# Reshaping a minibinder against a PaaI family thioesterase

The target, a PaaI family thioesterase from Alphaproteobacteria: MQPVHRSVPSKLLKLQHELERPPYNLWLGAKAVSLDETRRTVAISLGFRAELGYHPEEDIFHGGVLAALADIAGYASVAIWSTASTPTISLNVDYLAPARGPELIARASVRRLGRSISRSDIEILANEKLVALARGSFSMQER

The starting binder, 80 residues long: SEEEDSEEDKEIIKAIRELLSNLEDEYEEAEKQGHVDEEIIDEFAEMILELKQRSRGGSKRIRRLLDELFNVYMKYEEIQ

In silico complex, binder last:
């Protein structure tokens, strides 16, 4: 049975691998949700837990967590279409609203797959509401 | 010196090792033939994804075994 990732199991596995390969990413715990090969878009989710919180009594994600999620979604969105290493060159994040739990969805869309530099736009939603916008540039380094 | 896996961890480890053994067998056969079946590639990817889900929060040993499984999967997928 193929629930939410009906299209390309190998690409979804590669996306999940990038969410777990670096120790920080494994600790953060983001999960691959879906991908669209035609639009070169990926979606990942992150569940709330106290260590990710900003507020002592409310389930509000810390702004640093949103930046980390955007960074991870962005670089993964270019990495799964390439054999290159894709470290982040720059990331810009606009925080638009409080990011309330229980879950964040980050959608990263590749805008350019260059030979040396790639670009991705990231939207982060909480409860289907846009809470942050980001854009990233990634180095495309041969192995 | 002794580190005891939970019953849940033991079950997951067994499942990973069985899948790894099956994948290694398929890799040997595919290497002799010089090609792989795309349907089989997708089946292994789905099973590995399922195991990663079952083992969220798993031990360091489970993480190491899953890395090994992924590495063999990548070698298998790349046969042409």
């Amino acid at each position: 049975m193929q629930p939410v990732h009906r299209s390309v199991p190998s690409k979804l596995l590669k996306l999940q691998h990038e969410l777990e390969r670096p120790p920080y990413n494994l600790w953060l715990g983001a999960k691959a949700v879906s991908l669209d090969e035609t639009r070169r878009t990926v979606a990942i989710s992150l569940g709330f837990r106290a260590e990710l919180g900003y507020h002592p009594e409310e389930d509000i994600f810390h702004g640093g967590v949103l930046a980390a999620l955007a960074d991870i979604a962005g670089y993964a969105s270019v990495a799964i279409w390439s054999t290159a290493s894709t470290p982040t060159i720059s990331l810009n994040v606009d925080y638009l609203a409080p990011a309330r739990g229980p879950e964040l969805i980050a959608r990263a869309s590749v805008r350019r797959l260059g030979r040396s530099i790639s670009r991705s736009d990231i939207e982060i939603l909480a409860n289907e509401k846009l809470v942050a916008l980001a854009r990233g540039s990634f180095s495309m380094q041969e192995r | 010196s002794e580190e005891e896996d939970s019953e849940e961890d033991k079950e997951i480890i067994k499942a990973i090792r069985e899948l790894l053994s099956n994948l290694e067998d398929e890799y040997e056969e595919a290497e002799k033939q010089g090609h792989v079946d795309e349907e089989i590639i997708d089946e292994f990817a789905e099973m590995i994804l399922e195991l990663k889900q079952r083992s969220r929060g798993g031990s360091k040993r489970i993480r190491r075994l899953l890395d090994e499984l992924f590495n063999v999967y990548m070698k298998y997928e790349e046969i042409q």

The site lay along a target helix that presented P9, S10, L12, L13, K14, Q16, H17 and E20. At one end was a loop bearing V4, R6 and S7; nearby were the helical L26, the loop residues G29 and A30, and the strand residues K31 and A32. The binder faced this surface with its second and third helices and the loop between them.

All structures and binding effects here were computed, so they are plausible estimates rather than measurements. Replacements always refer to the binder, and each mutant was built on and compared with the incumbent, the best design up to that point.

## I48K/F70Y

The binder's I48, in helix 2, and F70, in helix 3, both lay against the target's L13, and F70 also reached H17. The predicted effect on affinity was severely detrimental. The mutant had no reliable placement on the target. Putting a charged lysine against a leucine seemed a likelier cause than adding a hydroxyl to a ring, though this pair could not separate them.

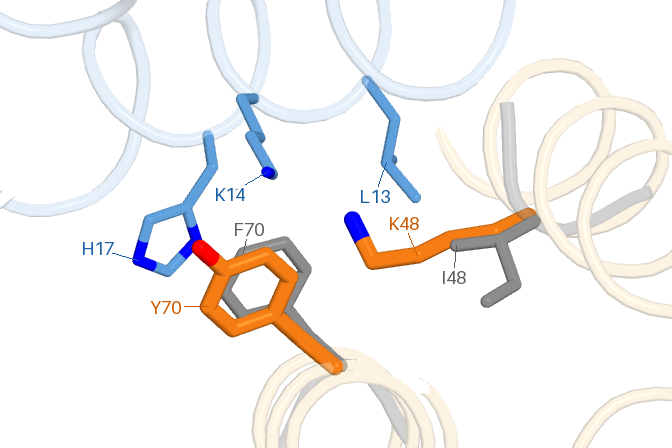
F70Y and I48K overlaid on the earlier design's pose near target L13, K14 and H17, with old side chains gray, new ones orange and target residues blue. Each close-up shows one of several predicted models, with close polar atoms joined by dashes; the description keeps to bonds found in a majority of the models.

## A45Y/I48F/K52R

In binder helix 2, A45 touched the target's P9 and L13, I48 touched L13, and K52 ran past L13 to a salt bridge with E20. Under these replacements, the modelled interface became far weaker. No convincing complex formed. Arginine preserved the charge, so I suspected that the two new rings had crowded L13.

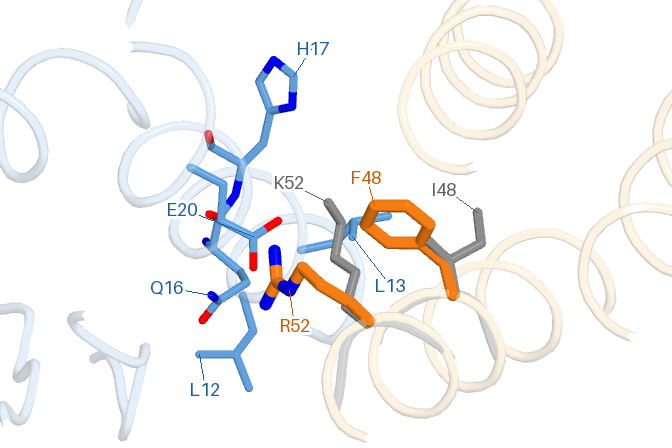
K52R and I48F overlaid on the earlier design's pose near target L13, Q16, H17 and E20.

## Q53Y/F70T

The binder's Q53, in helix 2, rested on the target's K31, while F70 covered L13 and H17. For this mutant, the predicted strength of binding shrank. Y53 still met K31, but T70 reached only H17. The binder's M74 picked up H17, and its R63 lost a salt bridge to the target's E20. Threonine was probably too short to replace the ring over L13.

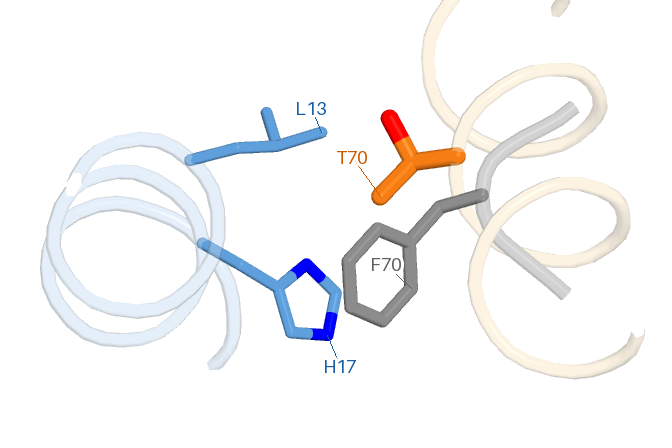
F70T beside target L13 and H17.

## A45I/E46Q/K52P

The binder's A45 and E46 both met the target's P9, with A45 also on L13, and K52 spanned L13 and E20. With all three replaced, the expected affinity fell steeply. The binder found no dependable position. Proline could have disrupted helix 2, and isoleucine could have overfilled the alanine's space.

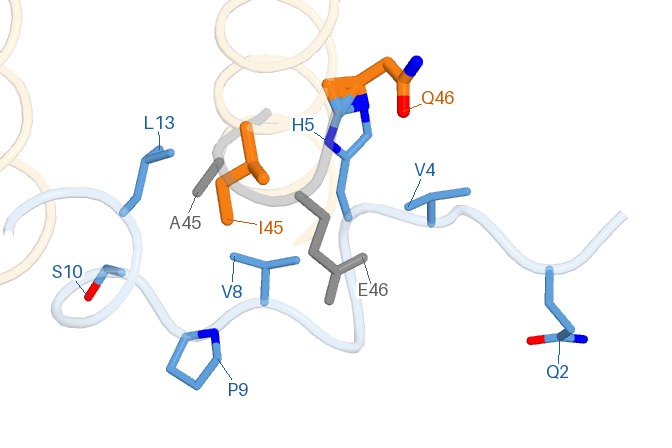
A45I and E46Q near target P9, S10 and L13.

## A45V/R63K

The binder's A45 sat against the target's P9 and L13, while R63, in helix 3, paired with E20 and leaned on L26. Applied together, these replacements were predicted to be highly detrimental. Conservative as they looked, they left no trustworthy complex. Valine's branch may have been too much at position 45, or lysine may have lacked arginine's reach.

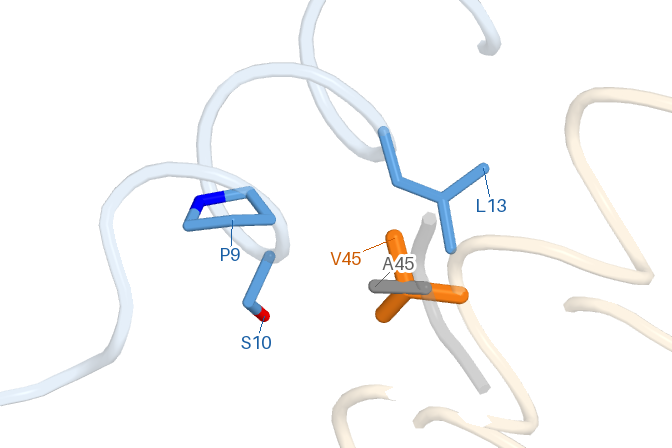
A45V beside target P9, S10 and L13.

## L49V/K52M/I79V

In binder helix 2, L49 touched the target's L12, L13 and Q16, and K52 touched L13 and paired with E20. I79, in helix 3, had no lasting target contact. This form of the binder gripped the target far more tightly in the prediction and became the incumbent.

V49 kept L13 and Q16 but released L12. M52 lay along L13, Q16 and E20 without the salt bridge, and V79 stayed clear. The unchanged binder Q53 now hydrogen-bonded to the target's Q16 and the backbone of A32. A smaller residue at 49 and a flexible, uncharged one at 52 may have let helix 2 seat better, although no replacement was tested alone.

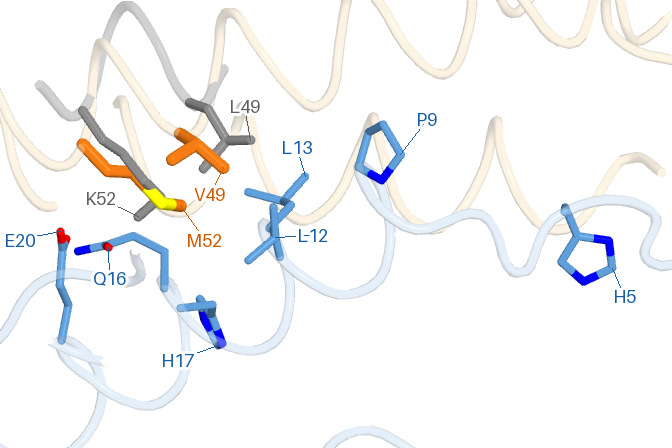
K52M and L49V near target L12, L13, Q16 and E20.

## D42N/I48V

In the new incumbent, D42 of helix 2 hydrogen-bonded to the target's S7 and touched P9, while I48 remained on L13. The computed effect on affinity was detrimental. N42 kept P9 but lost the hydrogen bond, V48 still reached L13, and the binder's V49 left Q16. Asparagine may have been a poorer acceptor for the serine, or valine a thinner cover for the leucine.

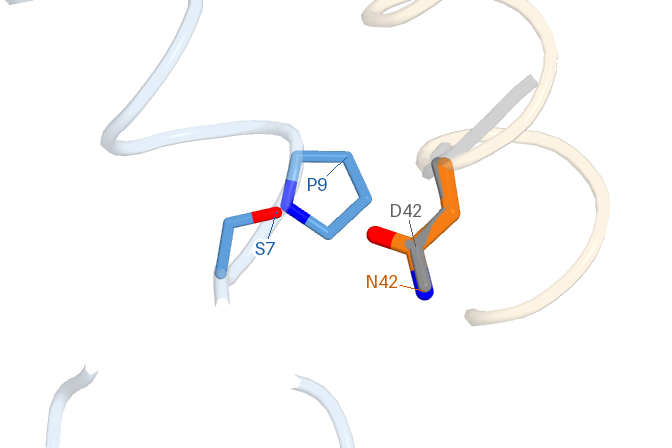
D42N beside target S7 and P9.

## I48V/M52Q/Y73F

All three binder residues touched the target's L13. M52 also met Q16 and E20, and Y73, in helix 3, hydrogen-bonded to S10. Under this combination, the predicted interface became much weaker. No credible docking emerged. Since I48V had been compatible with a complex before, suspicion fell on the polar glutamine, the missing tyrosine hydroxyl, or their combined cost.

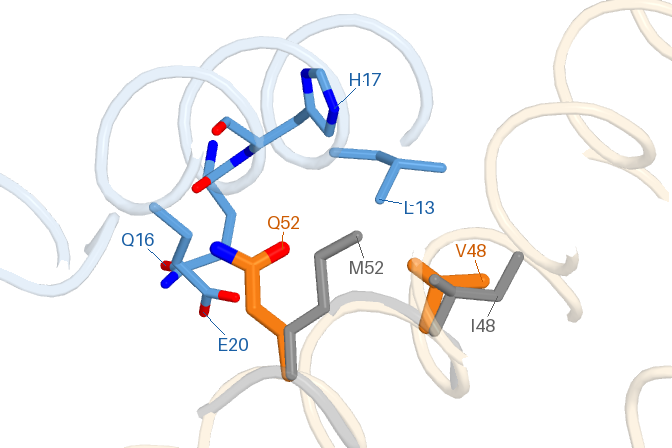
M52Q and I48V overlaid on the earlier design's pose near target L13, Q16, H17 and E20.

## V49I/R56P/F70I

The binder's V49 touched the target's L13 and Q16, and F70 touched L13 and H17. R56, in the connecting loop, formed a salt bridge with E20, brushed L26 and G29, and hydrogen-bonded to the backbone of L19, N25 and A30. For this mutant, the expected strength of binding shrank drastically. Its position on the target was unresolved. Proline could supply none of those hydrogen bonds, a plausible cause, though either isoleucine might have contributed.

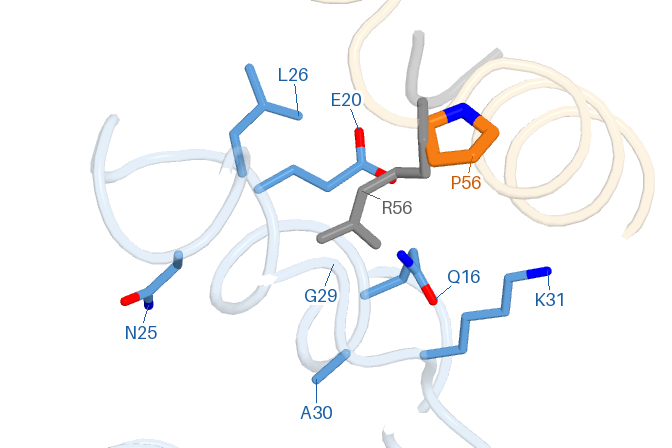
R56P near target E20, N25, L26, G29 and A30.

## Q53L/R56Q/F70Y

The binder's Q53 hydrogen-bonded to the target's Q16 and A32 and touched K31; R56 engaged E20 and the nearby backbone; F70 covered L13 and H17. With these replacements, predicted affinity held about steady, and the incumbent stayed.

L53 touched Q16 and K31 without hydrogen bonds. Q56 hydrogen-bonded to E20 and the A30 backbone, and Y70 kept the ring's contacts. The binder's V49 lost Q16, and its M74 and E77 lost K14. The tie could have concealed opposing effects.

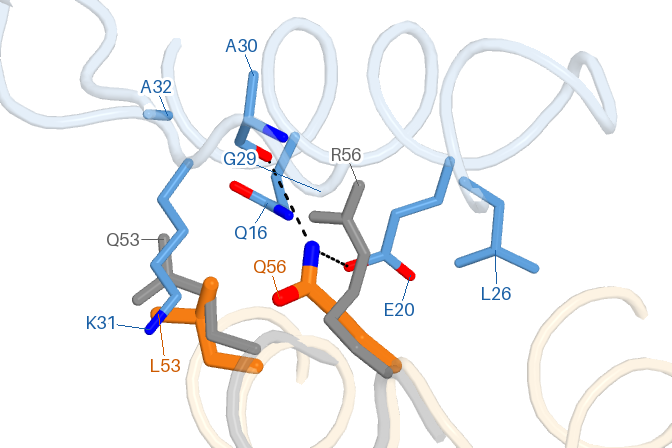
R56Q and Q53L near target Q16, E20, A30, K31 and A32.

## D42E/F70L

The binder's D42 engaged the target's S7 and P9, and F70 spanned L13 and H17. This pair was predicted to be very detrimental to binding. E42 moved its hydrogen bonding to S10, and the binder's Y73 lost its own bond there. L70 no longer reached H17, while binder V49 left Q16 and M52 left L13. The longer acid may have displaced the tyrosine, with leucine an incomplete substitute for the ring.

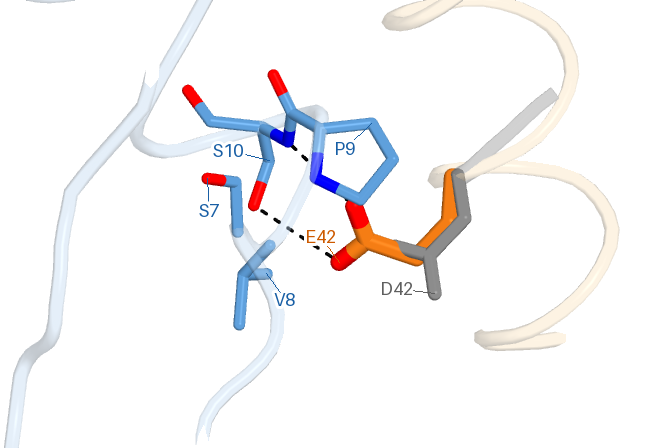
D42E near target S7, P9 and S10.

## D42S/M52Q/Q80F

The binder's D42 met the target's S7 and P9, M52 lay along L13, Q16 and E20, and the terminal Q80 touched V4. This form was expected to grip the target far less tightly. It yielded no reliable complex. Both mutants carrying M52Q had now done so, suggesting that position 52 preferred a nonpolar side chain, though other changes accompanied it each time.

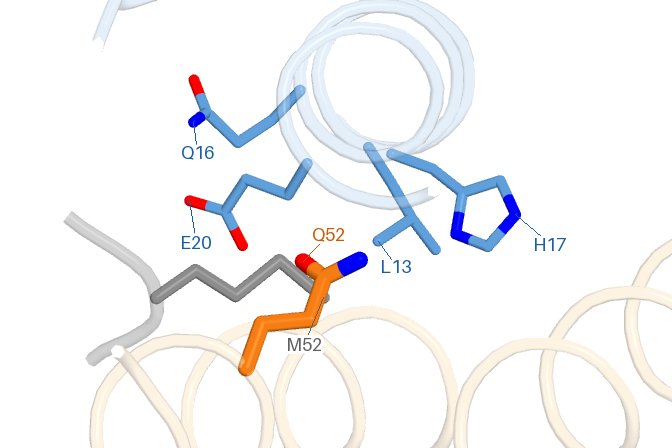
M52Q near target L13, Q16, H17 and E20.

## F70N/Q80I

The binder's F70 covered the target's L13 and H17, and Q80 touched V4. The modelled effect on affinity was strongly detrimental. N70 hydrogen-bonded to H17 but abandoned L13, and I80 made no lasting contact. The binder's R56 gained a bond to the L26 backbone, but V49, M52 and Y73 lost Q16, L13 and S10, respectively. New hydrogen bonds apparently could not repay the lost nonpolar cover.

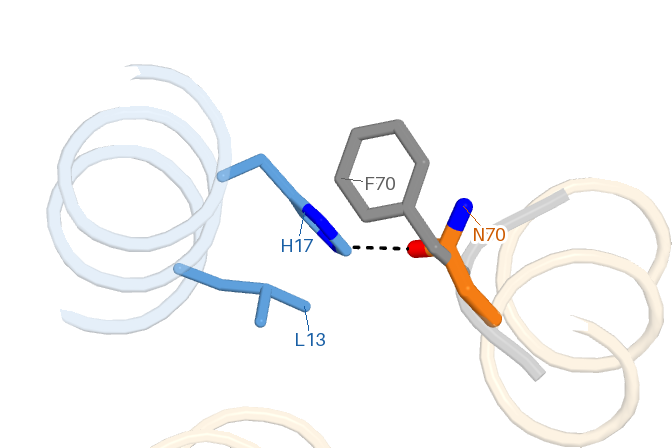
F70N beside target L13 and H17.

## D42E/E77S

The binder's D42 bonded to the target's S7, while E77, in helix 3, bonded to S10 and paired with K14. Under these replacements, the computed interface became weaker. S77 fell out of contact, and binder V49 and Q53 lost Q16 and K31, respectively. E42 again took S10 as Y73 released it. That repetition supported competition for the serine, though losing the acid at 77 probably cost something too.

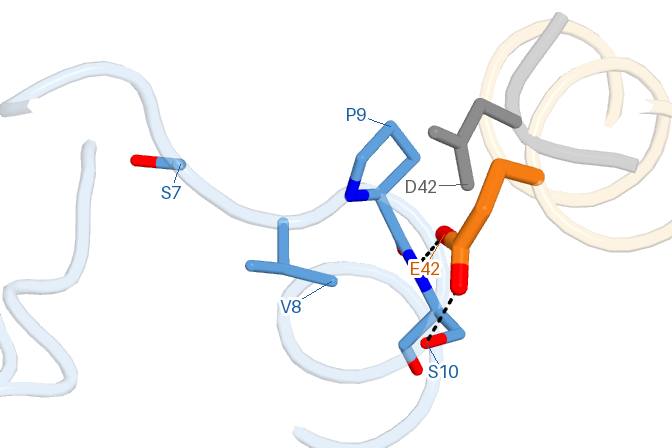
D42E near target S7, P9 and S10.

## A45L/Y73A

The binder's A45 touched the target's P9 and L13, and Y73 touched L13 and bonded to S10. For this mutant, predicted binding strength shrank sharply. No well-defined complex remained. Every enlargement of A45 had ended this way, consistent with a tight space, but removing the tyrosine could also have been enough.

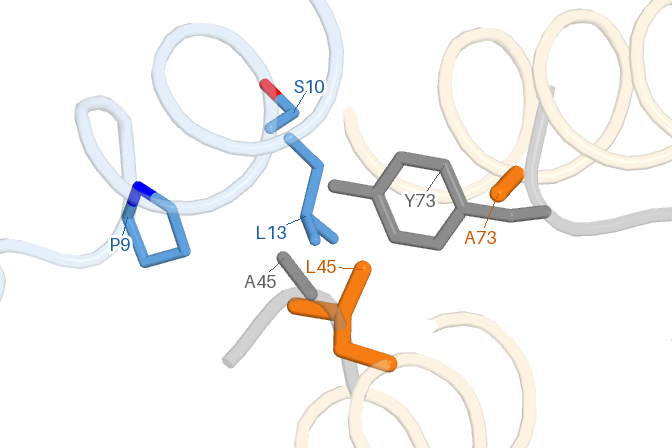
A45L and Y73A near target P9, S10 and L13.

## R56Q/F70Y

The binder's R56 engaged the target's E20 and the backbone of L19, N25 and A30, while F70 lay over L13 and H17. When the binder carried this pair, its predicted affinity rose, and it became the incumbent.

Q56 hydrogen-bonded to E20 and the A30 backbone and nestled against L26, G29 and K31. Y70 kept L13 and H17, while binder V49 lost Q16. A neutral amide may have suited the neighborhood of K31 better than arginine, but the credit could not be divided between the replacements. The comparison with Q53L/R56Q/F70Y did isolate Q53L: it had cancelled this gain, probably by removing the hydrogen bonds to Q16 and A32.

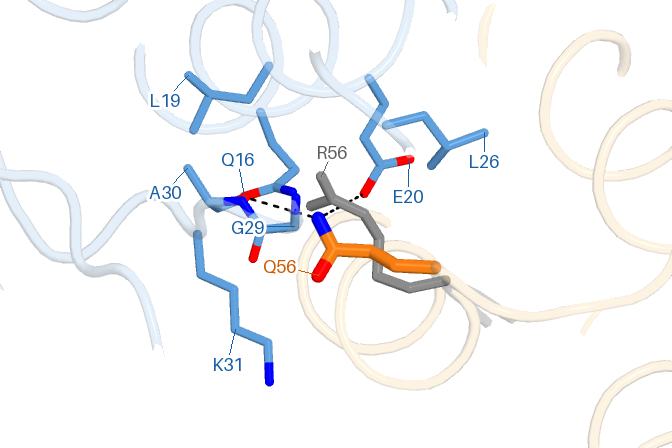
R56Q near target E20, L26, G29, A30 and K31.

## E2N/G58A

The binder's E2 and G58 were loop residues with no persistent target contact. The pair was predicted to be roughly neutral for binding and was not kept. Neither new side chain engaged the target, which presumably explained the indifference.

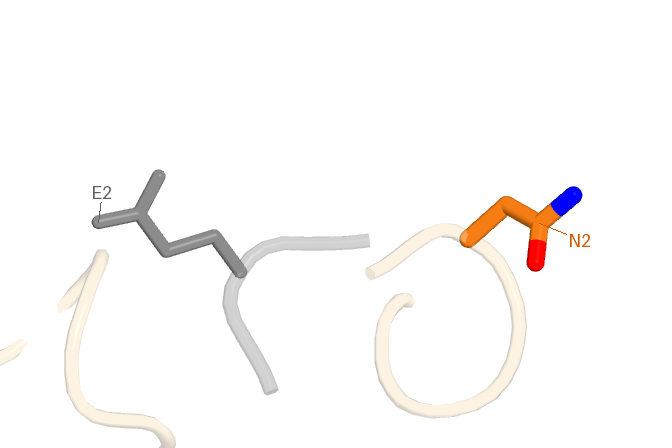
E2N with the old binder overlaid on the new pose, and no target residue near enough to draw.

## Y73E/E77D

The binder's Y73 and E77 both hydrogen-bonded to the target's S10. Y73 also touched L13, and E77 in this incumbent paired with R6. This form gripped the target less tightly in the model. E73 still touched L13, as binder M74 now did, and D77 kept the salt bridge, but neither replacement bonded to S10. The shorter side chains probably could not reach it, and an acid was an unpromising neighbor for leucine.

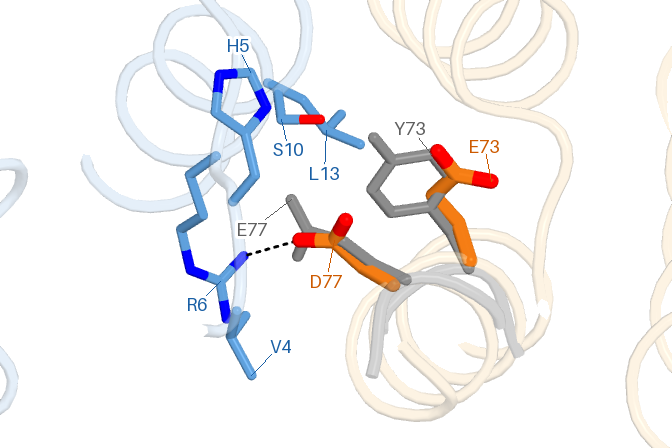
E77D and Y73E near target R6, S10 and L13.

## A15I/E46L/D67E

The binder's E46 touched the target's P9, while A15 in helix 1 and D67 in helix 3 had no regular contact. Essentially no effect on affinity was expected, and the incumbent stayed. L46 kept P9, I15 remained out of contact, and E67 gained a hydrogen bond to H17. The contacts did not explain why that bond brought no net benefit.

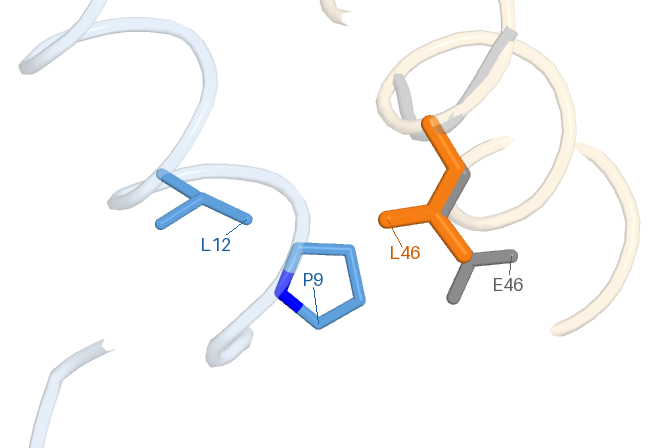
E46L beside target P9 and L12.

## The resulting design

The best design overall was the R56Q/F70Y mutant, which also carried L49V/K52M/I79V. Its predicted binding was far better than that of the starting binder, and its interface was modelled with confidence.

Its sequence: SEEEDSEEDKEIIKAIRELLSNLEDEYEEAEKQGHVDEEIIDEFAEMIVELMQRSQGGSKRIRRLLDELYNVYMKYEEVQ

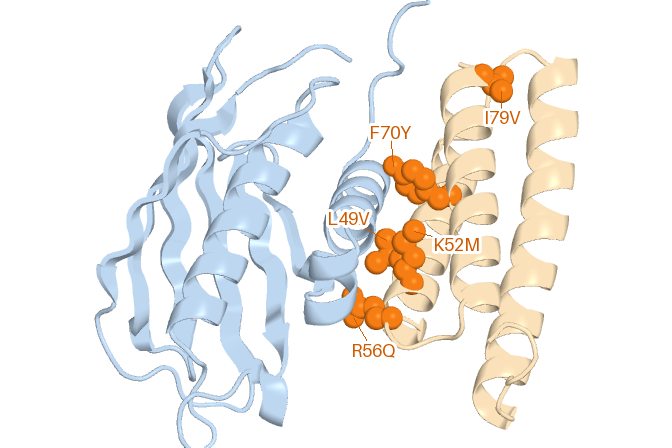
The whole final complex, with the target pale blue, the binder pale orange and side chains that differ from the start as orange spheres.

## What this target wants

The predictions favored a close, largely nonpolar fit around the target's P9 and L13, made by a small alanine at binder position 45, isoleucine at 48, valine at 49 and aromatic rings at 70 and 73. The ring at 70 also covered the target's H17, and methionine at 52 ended up along Q16, H17 and E20.

Around that center, they favored polar side chains of the right length: binder D42 for the target's S7, Y73 and E77 for S10, E77 for R6, Q53 for Q16 and the A32 backbone, Q56 for E20 and the A30 backbone, and R63 for E20. Position 46 appeared more forgiving.

The changes to avoid, on these predictions, were bulk at 45, charge or a ring at 48, glutamine at 52, proline at 52 or 56, leucine at 53, loss of the ring at 70 or the tyrosine at 73, a longer acid at 42 and a shorter side chain at 77. Only the cost of Q53L was isolated; the rest was inferred from replacements made in combination.